Scientist: The target is an N-acetylglutamate synthase-like GNAT family acetyltransferase from Oikeobacillus pervagus: MLKTIRKASEKDVDRIMKFLQEAKVSTADVDSQLHPFLLLESDNGEVLATLGIHMQEGKGLLRSLVISPCVEQYEVVALFREAFKFAVEERLEKIYLYTKLNSAVDFFHLLGFQKVDVDDSPSFVKSYKQFSEAILMEKSFSV

The starting nanobody, numbered sequentially along its chain: QVQLQESGGGLVQAGGSLRLSCAASGNDFSDDAFGWYRQAPGKEREFVAAILDDGDTNYADSVKGRFTISRDNAKNTVYLQMNSLKPEDTAVYYCASALLLYWGQGTQVTVSS

This is the structural model for those sequences.
């Protein structure tokens, strides 16, 4: 199966919403004009993974990461690499993410993230914390 | 099938230096990101350092300025240069690959006071 990663456009909104709904993830953030999305899709047009990027004040927050079971680890890494390219293109100083799993923390360390105190993060990032156990991680870029 | 093999551990006095190596086989090394983790007896595994495919590096605060991660794509090898070693650095050191999310068997570093 050949898979590709690309930025979503307005024509992808319905496909993204359906994919998030099937994964029982909020669709409130689906708006390619305000919050970009990256898609991993198959050669037959099936959405296999999504990653949303909320931007404010030179910072980004990665959200709505949904990955189908058929996605391989190297494809997950590629999805994040595209997100980093996008962040650099948008001149973001830092990007953030929340995770609940210690094994995911190890993975994100390999991608250049570090744990940070939620209290030291931007207010828009703090407003997205949904669980008390959530671990906030931060990656910085040279601008 | 990729394997990670750590080497270079040993016994060293505090203030000394060691260089760890991680040989990777089977994968496209240049497209991968690698890291070092460590685990002391009775403690959880902790992050030490990472080096991405573009050469960017990430260090735990406890090792910044003392440890340097590097990679040699021609030899498919990742290195961890450890300087100014402290007894608190005593642990088993593991190499990991982002593409595999898998650790090698580890190499023991023991720093005597």
């Amino acid at each position: 199966m050949l898979k590709t990663i690309r930025k979503a456009s307005e024509k992808d909104v319905d496909r993204i919403m359906k994919f998030l709904q099937e994964a029982k993830v909020s669709t409130a953030d689906v708006d390619s004009q305000l919050h970009p999305f990256l898609l991993l899709e198959s050669d037959n047009g099936e959405v296999l993974a999504t990653l949303g990027i909320h931007m404010q004040e030179g910072k980004g927050l990665l959200r709505s990461l949904v990955i189908s079971p058929c996605v391989e680890q190297y494809e997950v890494v590629a999805l994040f690499r595209e997100a980093f390219k996008f962040a650099v293109e948008e001149r973001l100083e830092k990007i953030y993410l929340y995770t609940k799993l210690n094994s995911a923390v190890d993975f994100f360390h390999l991608l250049g993230f570090q744990k940070v105190d939620v209290d030291d993060s931007p207010s828009f990032v703090k407003s997205y914390k949904q669980f008390s156990e959530a671990i906030l991680m931060e990656k910085s870029f040279s601008v | 099938q990729v394997q990670l093999q750590e080497s270079g551990g040993g016994l060293v006095q505090a203030g000394g230096s060691l260089r760890l190596s991680c040989a990777a086989s089977g994968n496209d090394f240049s497209d991968d990101a690698f890291g070092w983790y460590r685990q002391a007896p009775g403690k959880e595994r902790e992050f030490v350092a990472a080096i991405l495919d573009d050469g960017d590096t990430n260090y735990a605060d406890s090792v910044k300025g003392r440890f340097t991660i590097s990679r040699d794509n021609a030899k498919n090898t990742v290195y961890l240069q450890m300087n100014s070693l402290k007894p608190e650095d005593t642990a088993v050191y593991y190499c990991a690959s982002a593409l595999l999310l898998y650790w090698g068997q580890g190499t023991q570093v023991t720093v005597s006071s």

Colleague: Every structure and outcome here reflects a model's prediction of the interface, not a laboratory measurement.

Scientist: How does the nanobody fare with L52Y and D53S in CDR2, plus L100F in CDR3?

Colleague: It comes out far behind in the prediction. In the parent sequence, Leu52 rests against the target's Leu111, Asp53 forms a salt bridge with its Arg81, and Leu100 grazes its Gln73. Serine cannot replace that charge, but the variant has no reliable pose, so the cause stays open.

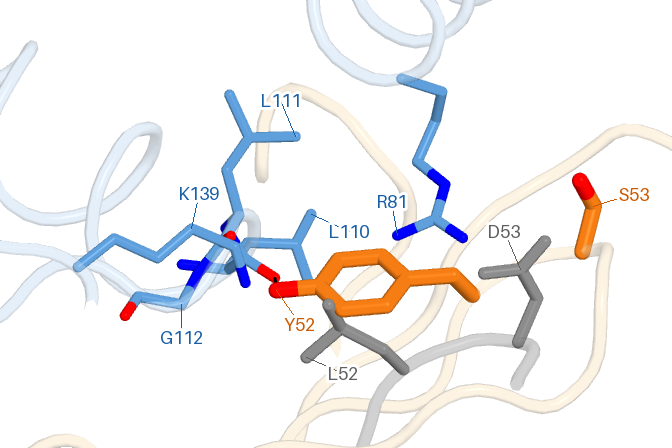
L52Y and D53S near target Arg81 and Leu111, with old side chains gray, new ones orange and target residues blue. Throughout, dashed lines are the polar contacts of just the one model drawn; the discussion ignores those that don't recur across predictions.

Scientist: What about L52H, D56L and L99A?

Colleague: Binding is much less likely, by the model. Alanine shortens CDR3's Leu99, which lies against the target's Tyr74 and Val77, while leucine removes a negative charge near its Lys139. Either could matter, as could His52, but no dependable pose emerges.

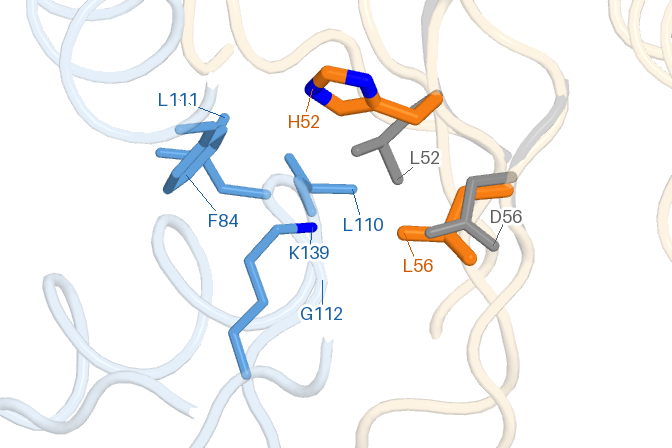
L52H and D56L near target Leu111 and Lys139.

Scientist: And D31T in CDR1, with D56E and L100T?

Colleague: These are predicted to improve binding greatly, and all three enter the parent sequence. Asp56 only brushes the target's Lys139, whereas Glu56, one carbon longer, forms a salt bridge with it. Thr31 keeps a backbone hydrogen bond to the target's Arg81, and Thr100 remains peripheral. The extra reach is a plausible explanation, though no mutation is tested alone.

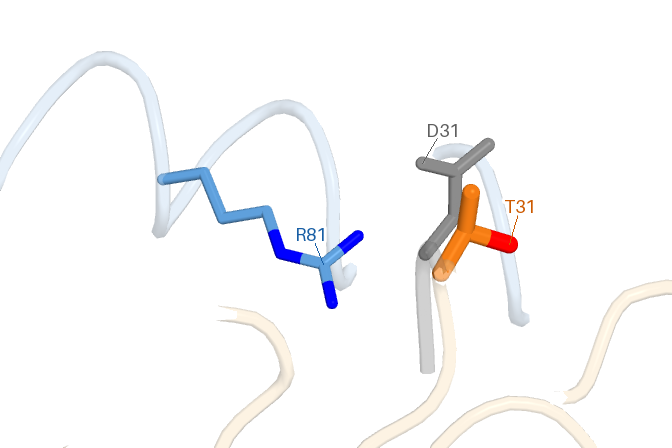
D31T beside target Arg81.

Scientist: What happens with L52F, D53E and A98G?

Colleague: The variant falls far behind in the prediction. In the parent sequence, CDR3's Ala98 touches the target's Leu110, and its backbone hydrogen-bonds to the target's Gln73. Glycine removes the methyl group and may loosen the loop, but without a trustworthy pose I cannot separate the mutations.

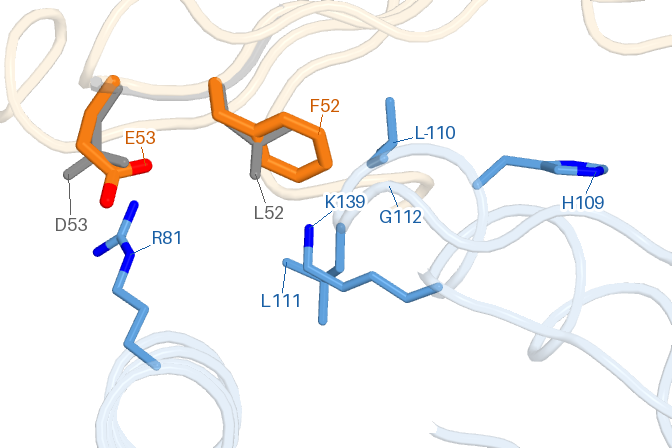
L52F and D53E near target Arg81 and Leu111, with the variant laid onto the earlier pose.

Scientist: Suppose the round has just L52F and A98G?

Colleague: That pair is also predicted to impair binding severely. The nanobody shifts, with Phe52 spreading across the target's Val77, Arg81, Leu110 and Leu111, and Gly98 scarcely making contact. Its Asp54 gains a salt bridge to Arg81, but Glu56 loses its own and Thr31 its hydrogen bond. The new contacts apparently fail to compensate.

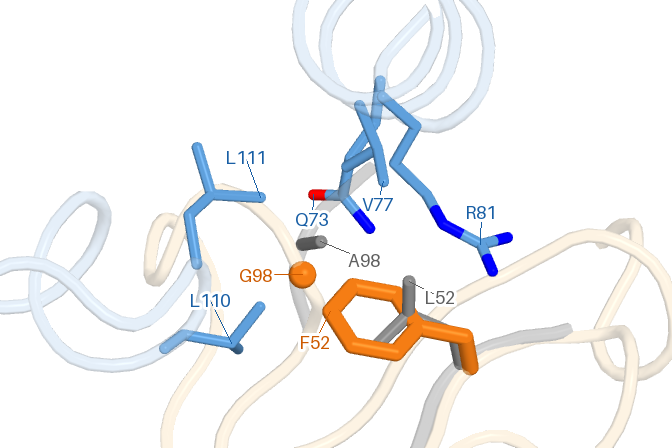
L52F and A98G near target Val77, Arg81 and Leu110, with the old binder laid onto the new pose.

Scientist: How about A96I and L101V, both in CDR3?

Colleague: By the model, this variant is far less likely to bind. Ile96 presses on the target's Leu110, which alanine hardly reaches in the parent sequence. Val101 keeps leucine's contact with the target's Gln73 but loses Phe107. Crowding at one position or lost hydrophobic cover at the other could be responsible.

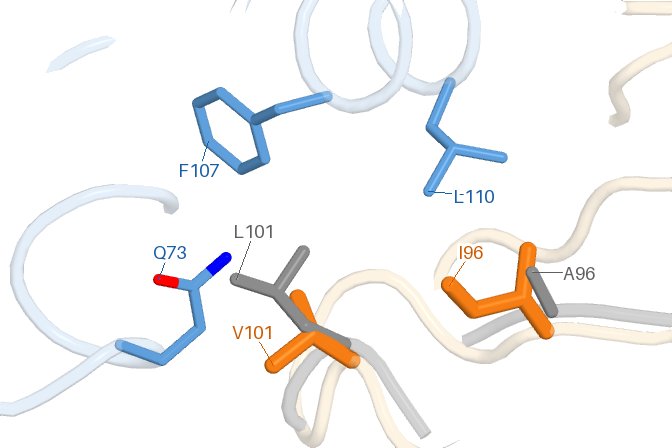
L101V and A96I with target Gln73, Phe107 and Leu110.

Scientist: What does A98L do by itself?

Colleague: It comes out far behind in the prediction. Leu98 keeps the backbone bond to the target's Gln73 and the contact with Leu110, adding Val77, Phe107 and Leu111. Meanwhile, the nanobody's Leu52 loses Leu111. I infer that the larger side chain disturbs the surrounding fit, even on this hydrophobic patch.

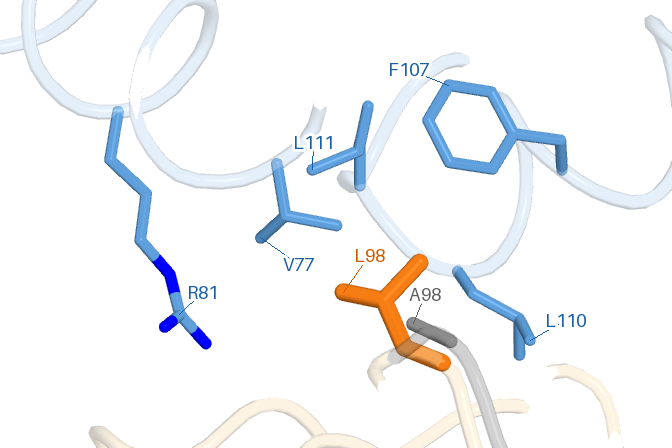
A98L among target Val77, Phe107, Leu110 and Leu111.

Scientist: And G35L in CDR1, with A50L and E56D in CDR2?

Colleague: Predicted binding is heavily impaired, and the model cannot place the nanobody confidently. In the parent sequence, Ala50 sits against the target's Leu110 with Gly35 nearby, so two leucines may not fit. Asp56 also shortens the side chain that reaches the target's Lys139.

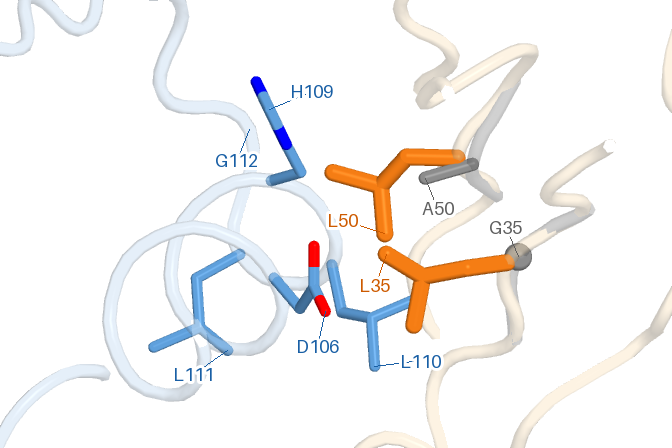
A50L and G35L near target Leu110, with the variant laid onto the earlier pose.

Scientist: What about G35E, Y59K and L99V?

Colleague: They leave the nanobody much less likely to bind, by the model. Glu35 could bury a charge beside the target's Leu110, and Val99 has less reach toward its Tyr74 and Val77. CDR2's Tyr59 bonds to the target's Gln114 through backbone, which lysine could preserve. With no settled pose, these remain guesses.

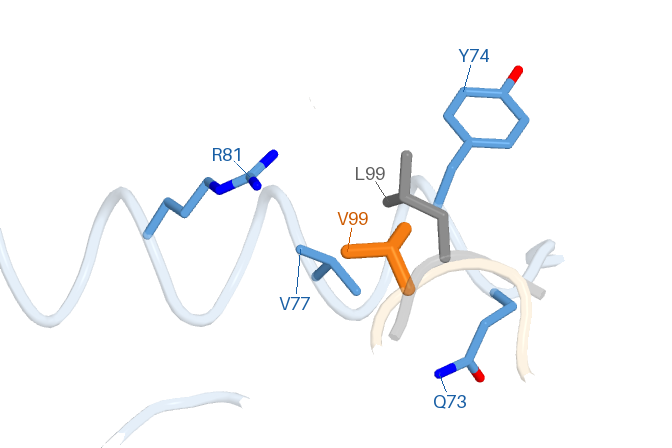
L99V near target Tyr74 and Val77, with the variant laid onto the earlier pose.

Scientist: How do A50G, D53Y and L99F fare?

Colleague: They come out far behind in the prediction. Gly50 nearly loses the target's Leu110, and Tyr53 trades the Arg81 salt bridge for contact with Val77. Phe99 retains the target's Tyr74 and Val77 and adds a backbone bond to Gln73. However, the nanobody's Thr31 loses its bond to Arg81, and Asn58 its bonds to the target backbone at His109 and Phe113. The losses seem to dominate.

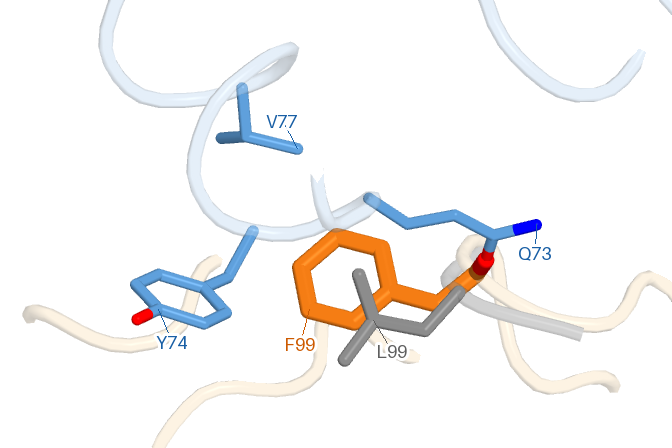
L99F with target Gln73, Tyr74 and Val77, with the old binder laid onto the new pose.

Scientist: And L52F alone?

Colleague: It is enough to impair predicted binding sharply. Phe52 leaves the target's Leu111 for Arg81 and Phe84. The nanobody's Tyr37 gains contact with the target's His109, but Thr31 loses its backbone bond. A rigid ring seems to fit poorly here, which may also help explain the rounds with tyrosine and histidine at 52.

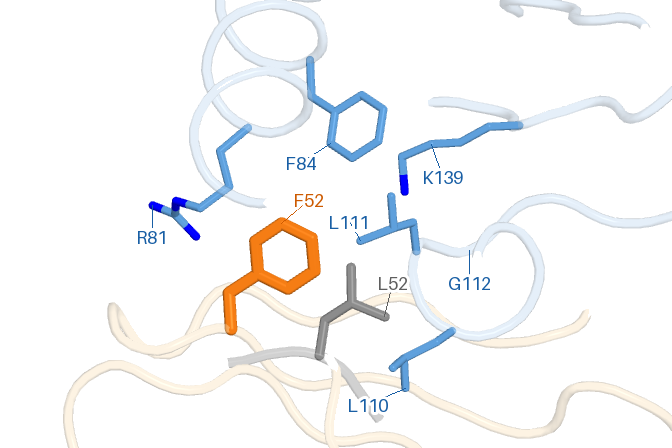
L52F near target Arg81, Phe84 and Leu111.

Scientist: What does L99Q do?

Colleague: It comes out ahead in the prediction and joins the parent sequence. Gln99 preserves leucine's packing against the target's Tyr74 and Val77 and adds a backbone-to-backbone hydrogen bond with Tyr74. The nanobody's Thr31 now leans on Arg81 instead of bonding to it. Since the amide does not make the new bond, glutamine may help by letting the loop settle differently.

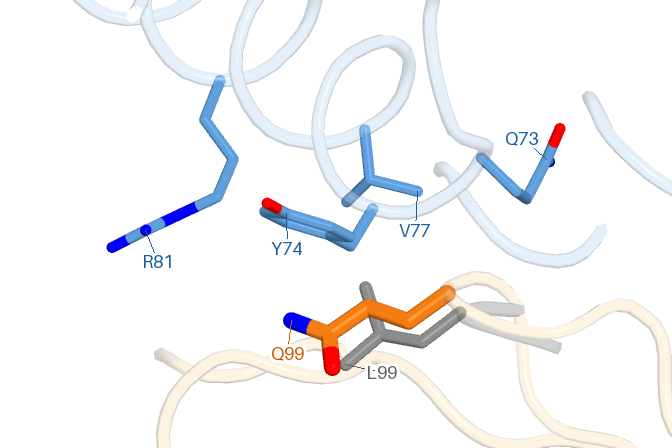
L99Q beside target Tyr74 and Val77.

Scientist: How about D53E on its own?

Colleague: Predicted binding is about unchanged, so Asp53 stays. Both acids lie against the target's Arg81 and form the salt bridge, suggesting that this flexible arginine accommodates either length.

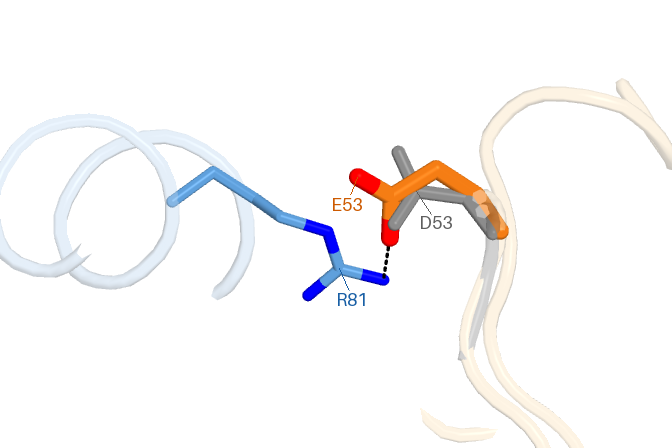
D53E beside target Arg81.

Scientist: And D53H, E56W and N58H, all in CDR2?

Colleague: The model makes binding far less likely. His53 still touches the target's Arg81 and Trp56 meets its Gly112, but both salt bridges disappear. His58 keeps the packing on the target's Gly112 and Gln114 without asparagine's hydrogen bonds, and the nanobody's Tyr59 and Gln99 lose their backbone bonds. Rings seem poor substitutes for this polar network.

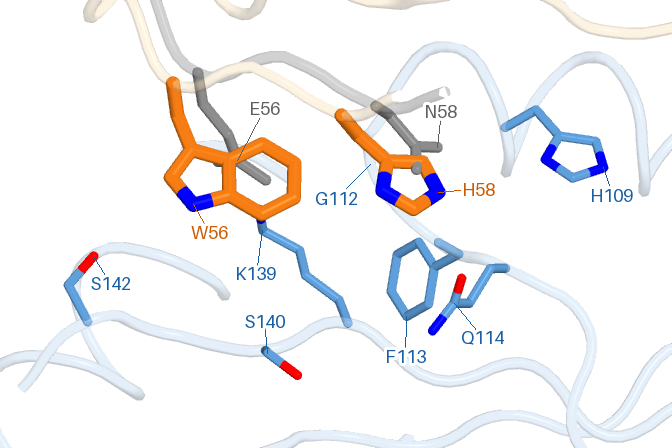
N58H and E56W near target Gly112, Gln114 and Lys139.

Scientist: What happens with Y59N and A98T?

Colleague: The pair comes out behind in the prediction. Asn59 keeps the backbone bond to the target's Gln114, and Thr98 retains alanine's contacts while adding Val77 and Phe107. But the nanobody's Gln99 loses its bond to Tyr74, and framework Arg45 loses a salt bridge to the target's Asp106. Bulk at 98 is again a suspect, though Y59N may contribute.

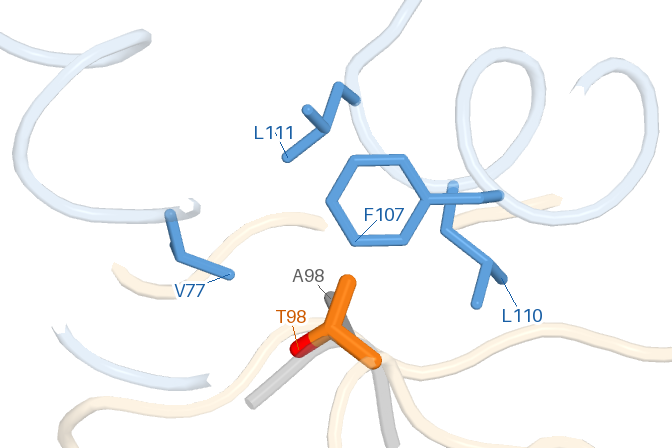
A98T among target Val77, Phe107 and Leu110.

Scientist: What about A33F in CDR1 with L52Q?

Colleague: They are predicted to improve binding, and both are carried forward. Ala33 hardly reaches the target, whereas Phe33 contacts its Val77, Arg81, Phe84, Leu110 and Leu111. Gln52 keeps Leu111, adds Gly112 and hydrogen-bonds to Lys139. The nanobody's Glu56 loses its salt bridge, and Asn58 its bonds to the target backbone. Filling the hydrophobic patch while keeping a partner for the lysine plausibly outweighs that, but neither mutation is isolated.

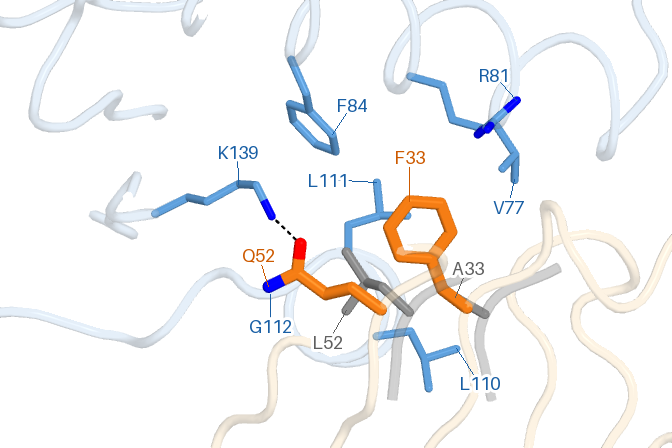
L52Q and A33F with target Val77, Arg81, Phe84, Leu111 and Lys139.

Scientist: And Q52W?

Colleague: It falls far behind in the prediction. Trp52 lies against the target's Leu111, Gly112 and Lys139 but loses the hydrogen bond to the lysine, even as the nanobody's Asn58 gains one to Gln114. Unlike glutamine, tryptophan has no oxygen to accept that bond, and its bulk may also fit poorly.

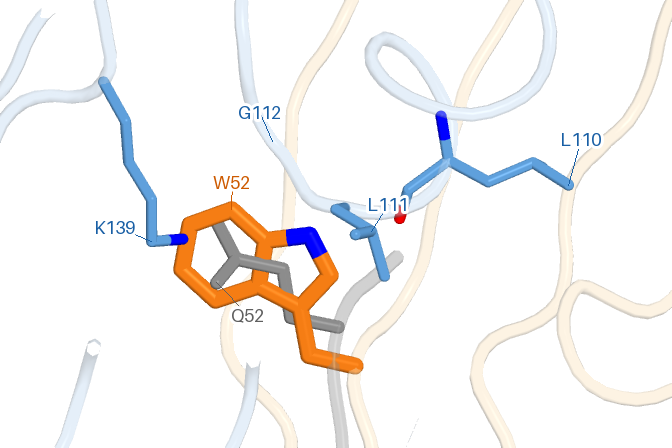
Q52W near target Leu111, Gly112 and Lys139.

Scientist: How do D53G and A96V fare?

Colleague: The variant is less likely to bind, by the model. Gly53 gives up the salt bridge to the target's Arg81, while Val96 touches Leu110 as alanine now does. The nanobody's Asn58 regains a bond to the target's His109, but Gln52 loses Leu111 and Gly112, and Ala98 loses Phe107. Missing charge, crowding or both could explain it.

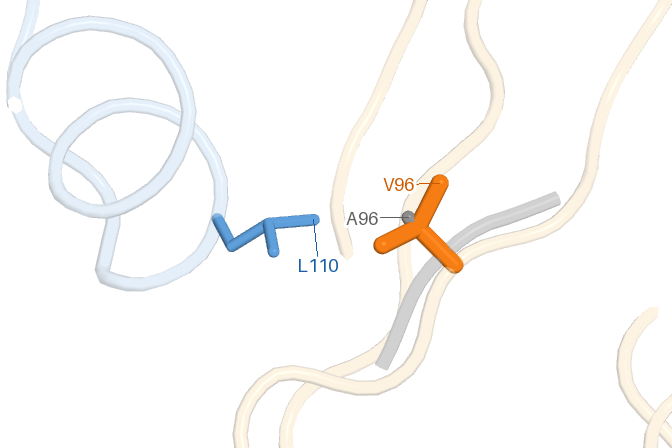
A96V beside target Leu110.

Scientist: Which design is best overall?

Colleague: The one carrying D31T, A33F, L52Q, D56E, L99Q and L100T, which has a confidently modelled interface and comes out far ahead of the start in the prediction: QVQLQESGGGLVQAGGSLRLSCAASGNDFSTDFFGWYRQAPGKEREFVAAIQDDGETNYADSVKGRFTISRDNAKNTVYLQMNSLKPEDTAVYYCASAQTLYWGQGTQVTVSS

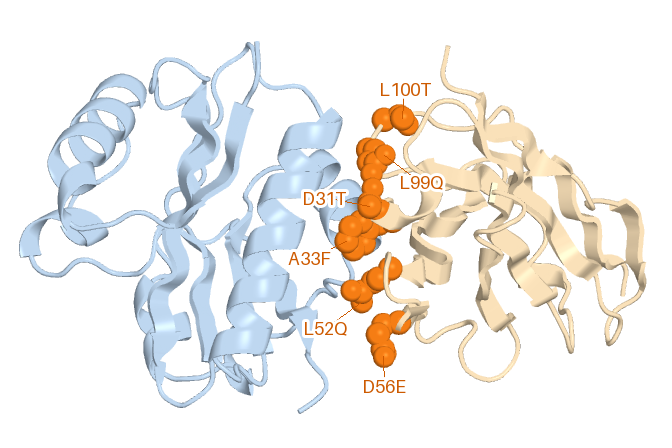
The final complex, with the target pale blue, the binder pale orange and side chains that differ from the start as orange spheres.

Scientist: What does this target want from a binder?

Colleague: The predictions favor close cover of its helical hydrophobic patch: Val77, Phe84, Phe107, Leu110 and Leu111. The nanobody supplies an aromatic ring at 33, leucine at 101 and small alanines at 50, 96 and 98. Framework Tyr37 and Phe47 add packing against the target's Asp106, His109 and Leu110.

Around that patch, they favor polar partners: an acid of either length at 53 for the target's Arg81, glutamine at 52 or glutamate at 56 for its Lys139, and Arg45 for its Asp106. Glutamine at 99 lies along the target's Tyr74 and Val77, and asparagine at 58 along Gly112 and Gln114. Backbone bonds from nanobody positions 59, 98 and 99 hold the edges.

They disfavor aromatic rings at 52 and added bulk at 98. Losing the acid at 53 or changing 35, 50 or 96 also looks risky, though that evidence comes only from combined mutations. Extra contacts alone do not promise better predicted binding when they displace the surrounding ones.